The target was the flagellar protein FliT, from Pseudomonadota.

Target sequence: MSESSLLAELTLLETQLRDLSSAQSFEGLLSLLNAKHDFIHDLDVSIMNDDEKQAFISFSQTHYDVMLSIKAIREETLEELKGRSSAKKKVRQYKGVQNSAG

Starting minibinder sequence: MDELKKLFELLVAQIRELISIEKQMKKDKEEIEEAAEGDPEDEEYYRKRNEQLEQILELEIAHIKYLMGLLKGLIEKYEKKKKRR

The predicted pose of the binder on its target:
Amino acid sequence: MSESSLLAELTLLETQLRDLSSAQSFEGLLSLLNAKHDFIHDLDVSIMNDDEKQAFISFSQTHYDVMLSIKAIREETLEELKGRSSAKKKVRQYKGVQNSAG
Amino acid sequence: MDELKKLFELLVAQIRELISIEKQMKKDKEEIEEAAEGDPEDEEYYRKRNEQLEQILELEIAHIKYLMGLLKGLIEKYEKKKKRR
């Protein structure tokens, strides 16, 4: 009876996290993480049975894995942003030197 | 028993990575704000994407910190059950 409530919710949320991360659905991830804030922060391992504890551990690992995936994607995005800004600085520097004609 | 060791090692790795991510995000925000002068549509695309990814990371860090506290509690209970008095 209670197994279908908590165990199912942990399993479903873990699957949703994994699927959204793999699809790179960042708006979906943000929406899911906001919607499930209270569920996550109300978790209490002291009342979980053994199956629920195993699902909780897997759920926790999946959150960590998704965080690492998002971190890696952000690093790539940030490098693109920094590289474009750096190229603009080089163009401005070359224009100034050329105008000096000296 | 091996599961308890694996949980402990996971907790340690999570702590190190969370600290690293928080430090890097703070540093990156300062660096981007100082360099923010781009007008091209491609730069705006990457900037908006970066903001969205940062919001996801901030939420995950907060959630993982709470989950880590629960994991630590599980580890401590297993260790206490194994200890002699």

All the structures and binding changes here were computed by a model, not measured.

## Q55K

We begin with Q55K, in the binder's second helix, which left predicted affinity about the same. Glutamine and lysine both lay against the target's Leu30, probably because each has a hydrocarbon stem to offer. The starting design remained the current lead.

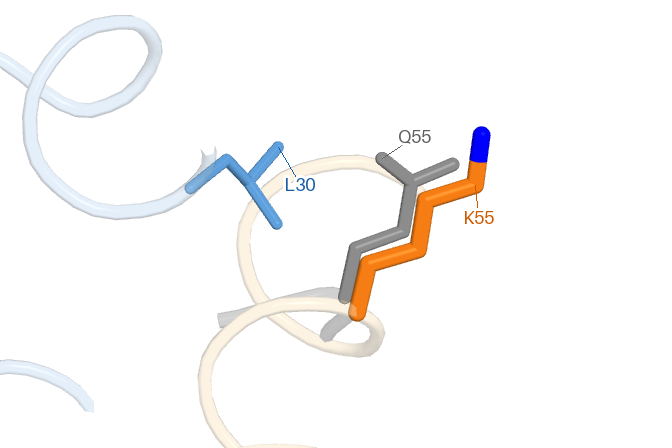
Q55K beside target Leu30, with the old side chain in gray, the new one in orange and target residues in blue. These views use one predicted model apiece and draw its polar contacts as dashes; the text goes by what most predictions agree on, which may be fewer bonds.

## L10Q

Over in the first helix, L10Q was computed to be neutral. Leucine had touched the target's Gln61 and Tyr64, whereas glutamine found no lasting partner, suggesting that those contacts contributed little.

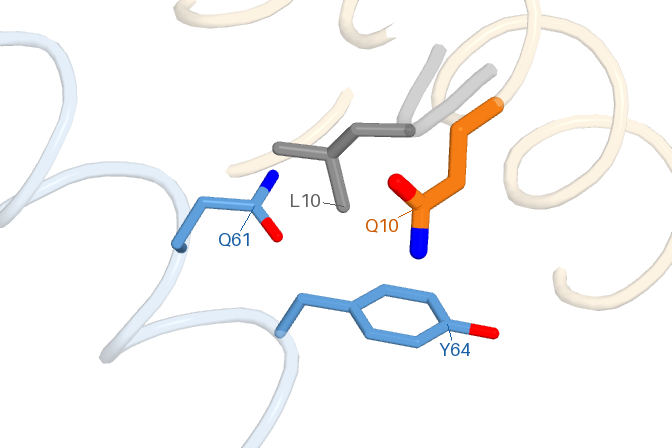
L10Q with target Gln61 and Tyr64.

## E17D

Further along that helix, E17D made no appreciable difference to predicted binding. Glutamate had formed a salt bridge with the target's Lys71 and rested against its Tyr64 and Leu68. Aspartate, one carbon shorter, held none of these, so even a salt bridge appeared dispensable here.

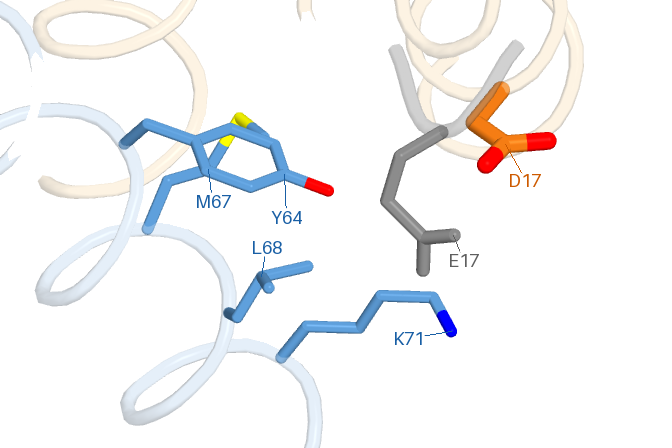
E17D near target Tyr64, Met67, Leu68 and Lys71.

## H63M

H63M, in the second helix, was predicted to destabilize the complex greatly. The binder's histidine had nestled among target Leu33, His37 and Ile40, hydrogen bonding to the Leu33 backbone and to His41. With methionine the binder shifted, and the side chain met Leu33, Val66, Met67 and the target's own His63. Methionine cannot reproduce the ring's hydrogen bonds, which plausibly held the helix in position.

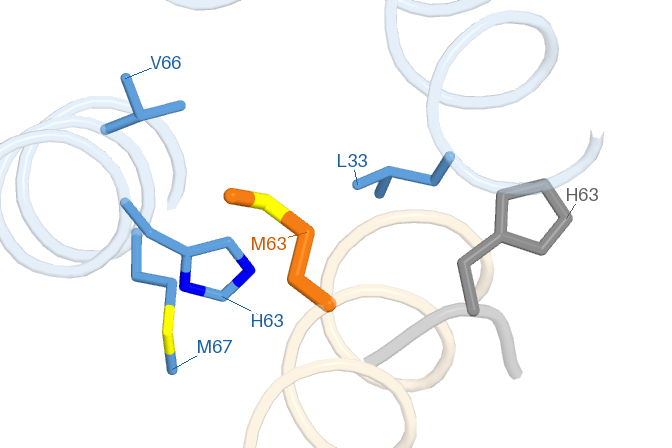
H63M with target Leu33, His63, Val66 and Met67, the old binder overlaid on the new pose.

## R49Q

With R49Q, also in the second helix, computed affinity hardly moved. Arginine had leaned on and hydrogen bonded to the target's Thr77, while glutamine only grazed target Phe26. The bond to Thr77 was apparently not essential.

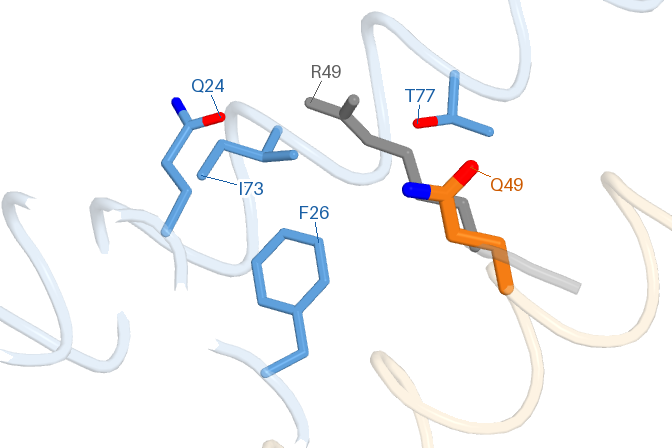
R49Q among target Gln24, Phe26, Ile73 and Thr77.

## I32L

The first-helix substitution I32L was computed to be neither favorable nor unfavorable. Both isomers contacted the target's Leu78 and Leu81, a hydrophobic patch that seemed indifferent to where the side chain branched.

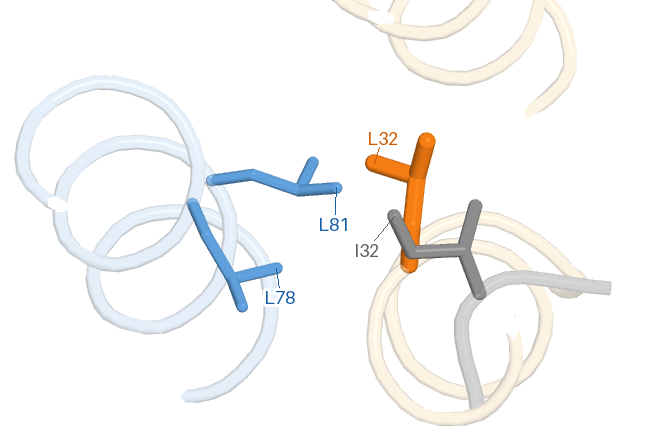
I32L beside target Leu78 and Leu81.

## E60H

Predicted affinity was lower with E60H, in the second helix. Histidine kept glutamate's contacts with target Leu33 and His63, including a hydrogen bond to the latter, and added target Val66. Locally, then, we see no explanation. The cost may have arisen further away, where binder Glu54 lost its salt bridge to target Arg74 and binder Leu53 parted from target Ile70.

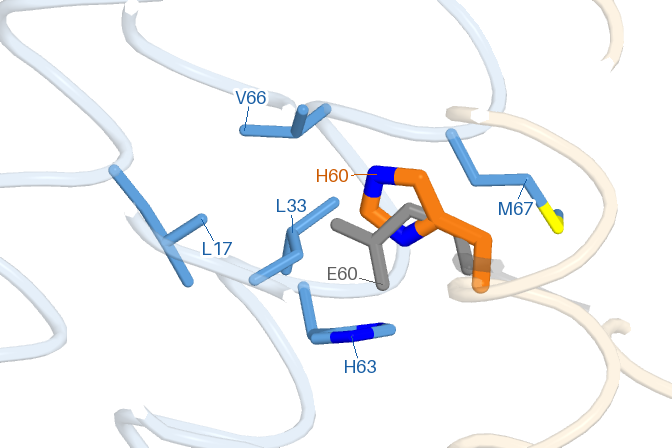
E60H among target Leu17, Leu33, His63, Val66 and Met67.

## D39Y

D39Y, in the loop between the helices, had little effect on predicted stability. Aspartate had only brushed the target's Lys88. Tyrosine reached target Lys88, Lys89 and Arg92, hydrogen bonding to Arg92 and the Lys89 backbone. Notice that these extra contacts brought no computed benefit.

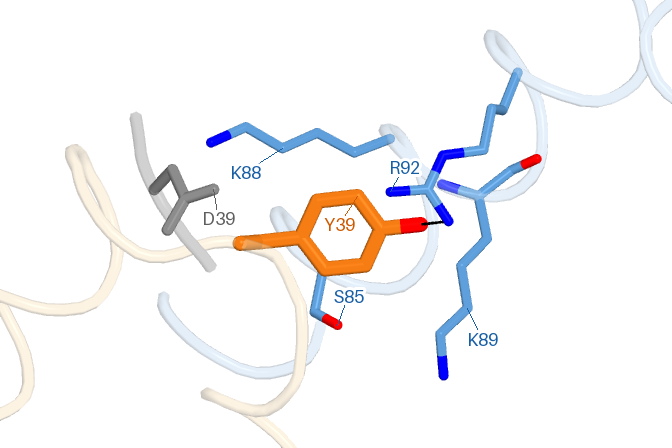
D39Y with target Ser85, Lys88, Lys89 and Arg92.

## E43H

Near the start of the second helix, E43H was predicted to be neutral. Glutamate's salt bridge to target Lys88 disappeared, and histidine made no persistent contact. However, binder Asp39 and Asp42 both paired with that lysine, perhaps compensating.

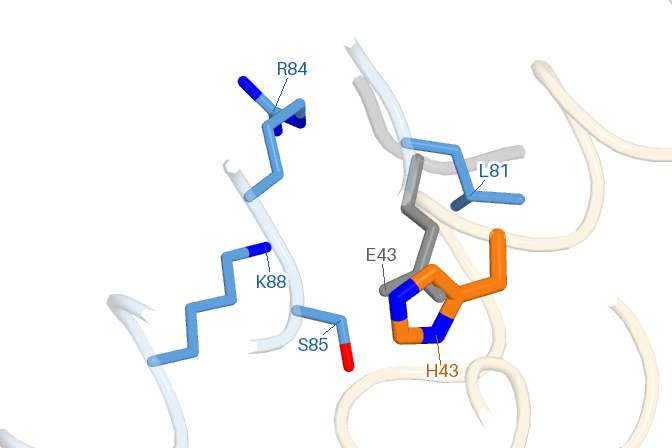
E43H near target Leu81, Arg84, Ser85 and Lys88.

## Y66H

Y66H, much further along the same helix, left computed binding essentially unchanged. Both rings sat against target Ile40 and His41. Tyrosine hydrogen bonded to the target backbone at His41 and Leu43, and histidine at Ile40 and His41, so either polar ring seemed adequate. No substitution so far had been kept.

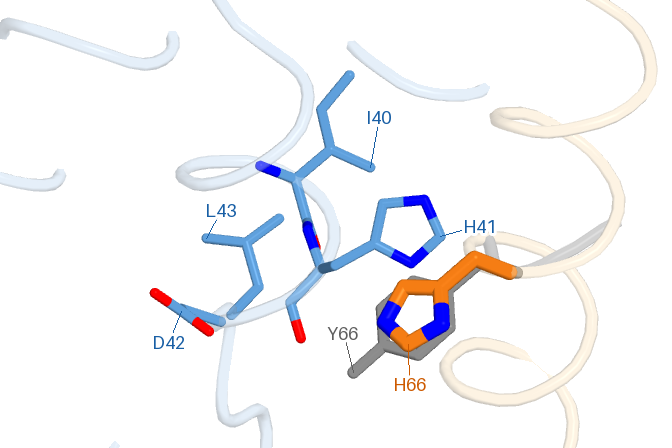
Y66H alongside target Ile40, His41, Asp42 and Leu43.

## N50F

N50F, in the second helix, was predicted to stabilize the complex. Asparagine had scarcely reached the target's Arg74, Thr77 and Leu78, whereas phenylalanine settled against them. An arginine stem, a threonine methyl and a leucine together offer a nonpolar surface, which likely suited the larger hydrophobic ring. This variant became the current lead.

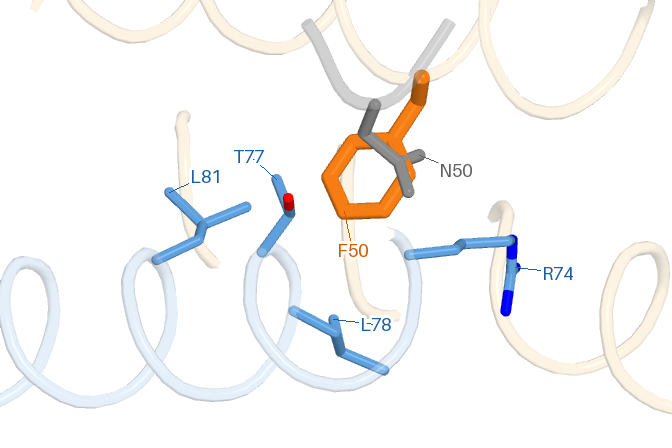
N50F with target Arg74, Thr77, Leu78 and Leu81.

## I61F

Adding I61F, in the same helix, gave higher predicted affinity. Isoleucine had only skimmed the target's Met67, but phenylalanine rested against it, and aromatic rings generally pair well with methionine. New hydrogen bonds elsewhere may also have helped, including binder Gln14 to target Gln61 and binder Glu17 to target Tyr64. The current lead now carried both N50F and I61F.

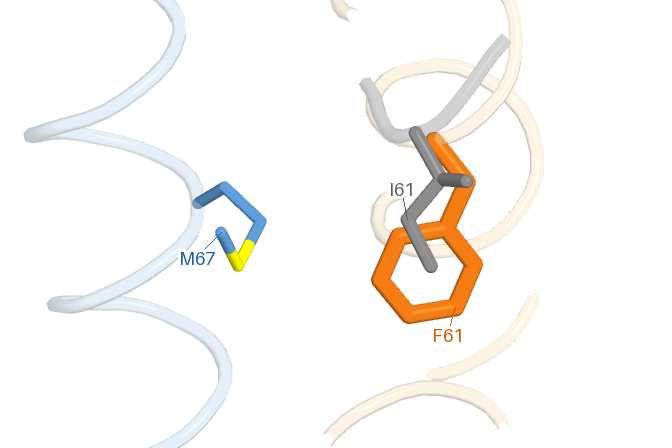
I61F beside target Met67.

## R49Q beside Phe50

On this background, R49Q was computed to be neutral again. The binder's arginine still touched target Thr77, although their hydrogen bond had gone when Phe50 arrived. Glutamine had no consistent partner, reinforcing the impression that this position mattered little. The current lead kept its arginine.

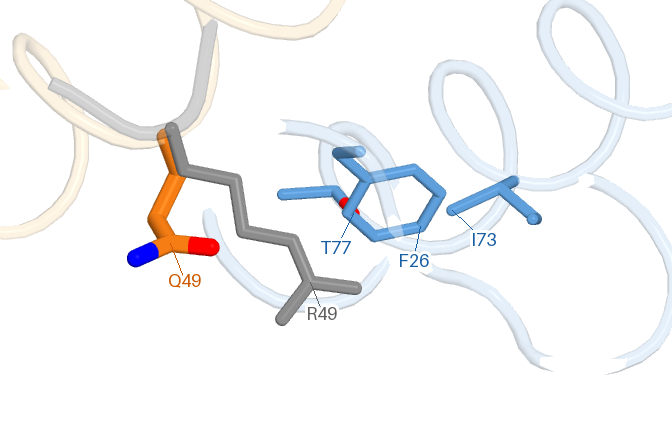
R49Q with target Phe26, Ile73 and Thr77.

## L10Q revisited

Back in the first helix, L10Q roughly matched the current lead in predicted affinity. Here leucine made only glancing contact with target Gln61, and glutamine hydrogen bonded to it. That bond may simply have replaced bonds to water, and the substitution was not carried forward.

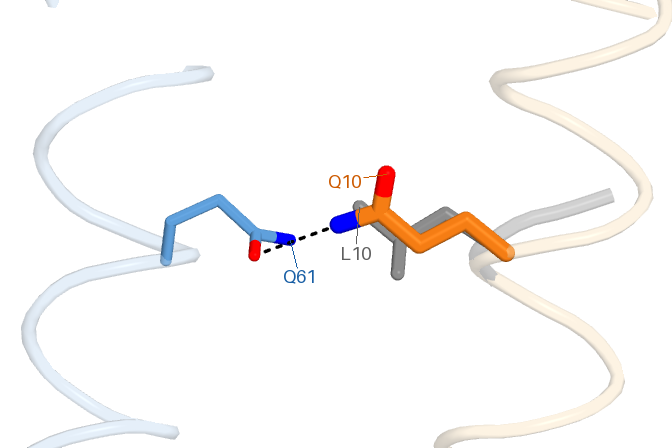
L10Q beside target Gln61.

## L7F

L7F, early in the first helix, was computed to be unfavorable. Leucine had sat against the target's Ile57, while phenylalanine lay on its Ser60 and Gln61 instead. The hydrogen bonds that had accompanied I61F were lost, though other contacts formed. The bulkier ring probably disturbed how this helix was seated.

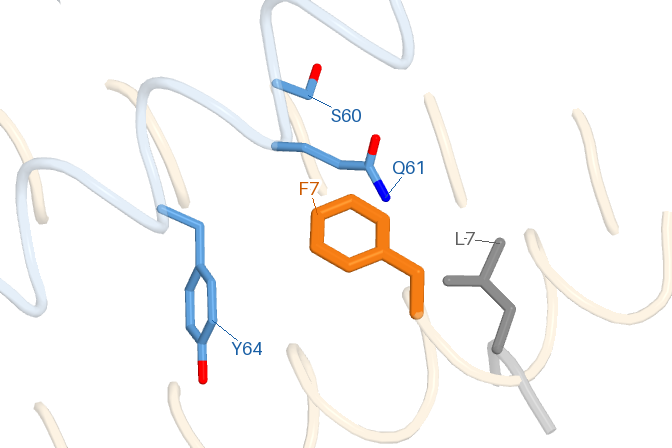
L7F with target Ser60, Gln61 and Tyr64, the old binder overlaid on the new pose.

## Y46L

Predicted affinity was far lower with Y46L, in the second helix. Tyrosine had spanned target Thr77, Glu80, Leu81 and Arg84, donating a hydrogen bond to Glu80. Leucine retained the other contacts but lost Thr77 and that bond. Hydrophobicity alone, it seems, could not replace a long ring with a polar tip.

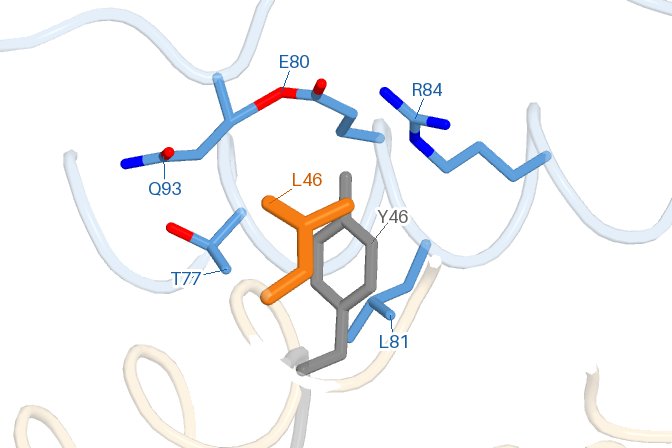
Y46L among target Thr77, Glu80, Leu81 and Arg84.

## Y46A

At the same position, Y46A was predicted to destabilize the complex severely. Of the tyrosine's contacts, alanine preserved only a faint touch on target Thr77. Together, the two variants suggested that binder Tyr46 was an anchor, although neither separated the ring's contribution from the hydroxyl's.

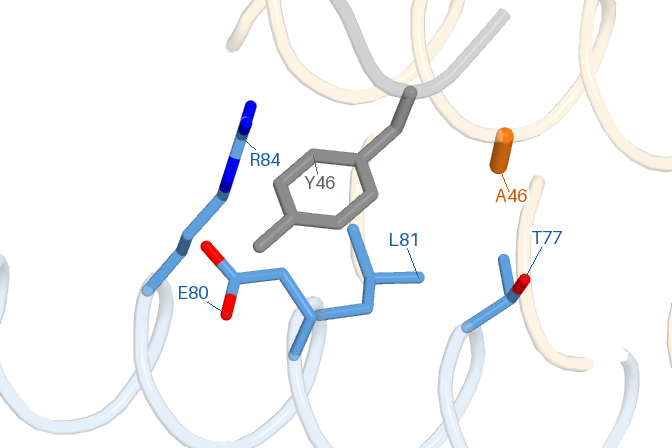
Y46A with target Thr77, Glu80, Leu81 and Arg84.

## D42I

One helical turn earlier, D42I lowered predicted affinity. Aspartate had formed salt bridges with the target's Arg84 and Lys88, while isoleucine merely brushed its Leu81 and Arg84. Removing a negative charge beside this basic patch was the likely cause, though first-helix contacts also rearranged.

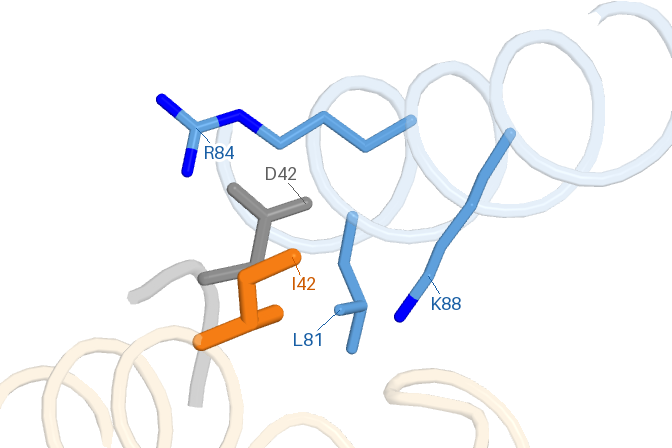
D42I near target Leu81, Arg84 and Lys88.

## What FliT wants from a binder

The best design overall carried just N50F and I61F. Its interface was modelled with confidence, and its predicted affinity was far higher than that of the starting design.

Final sequence: MDELKKLFELLVAQIRELISIEKQMKKDKEEIEEAAEGDPEDEEYYRKRFEQLEQILELEFAHIKYLMGLLKGLIEKYEKKKKRR

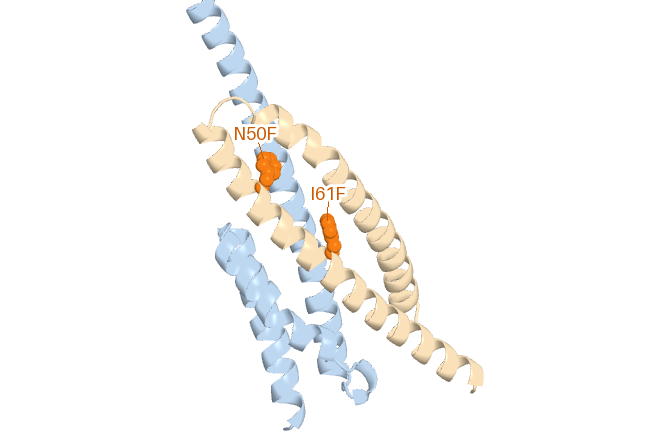
The whole final complex, with the target in pale blue, the binder in pale orange and the substituted side chains as orange spheres.

So what should we take away? The predictions favored a binder whose second helix carried most of the interface. They preferred phenylalanine at position 50, against target Arg74, Thr77 and Leu78, and at position 61, against target Met67. In both places the original side chain had only just reached a nonpolar surface.

They also favored keeping specific polar residues on that helix: an acidic Asp42 facing target Arg84 and Lys88, Tyr46 reaching target Thr77 and Glu80, and a hydrogen-bonding His63 by the backbone of target Leu33. Glutamate was preferred to histidine at binder position 60, for less clear reasons. The binder's Leu53, Ile56, Leu57, Ile64, Leu67 and Leu70 formed a hydrophobic stripe along the modelled interface, but no variant tested them.

Binder positions 10, 17, 32, 39, 43, 49, 55 and 66 tolerated the substitutions tried, without computed gain. What the predictions discouraged was shrinking Tyr46, exchanging Asp42 or His63 for a hydrophobic side chain, and assuming that an aromatic ring helps everywhere: tyrosine at position 39 was computed to be neutral, and phenylalanine at position 7 unfavorable.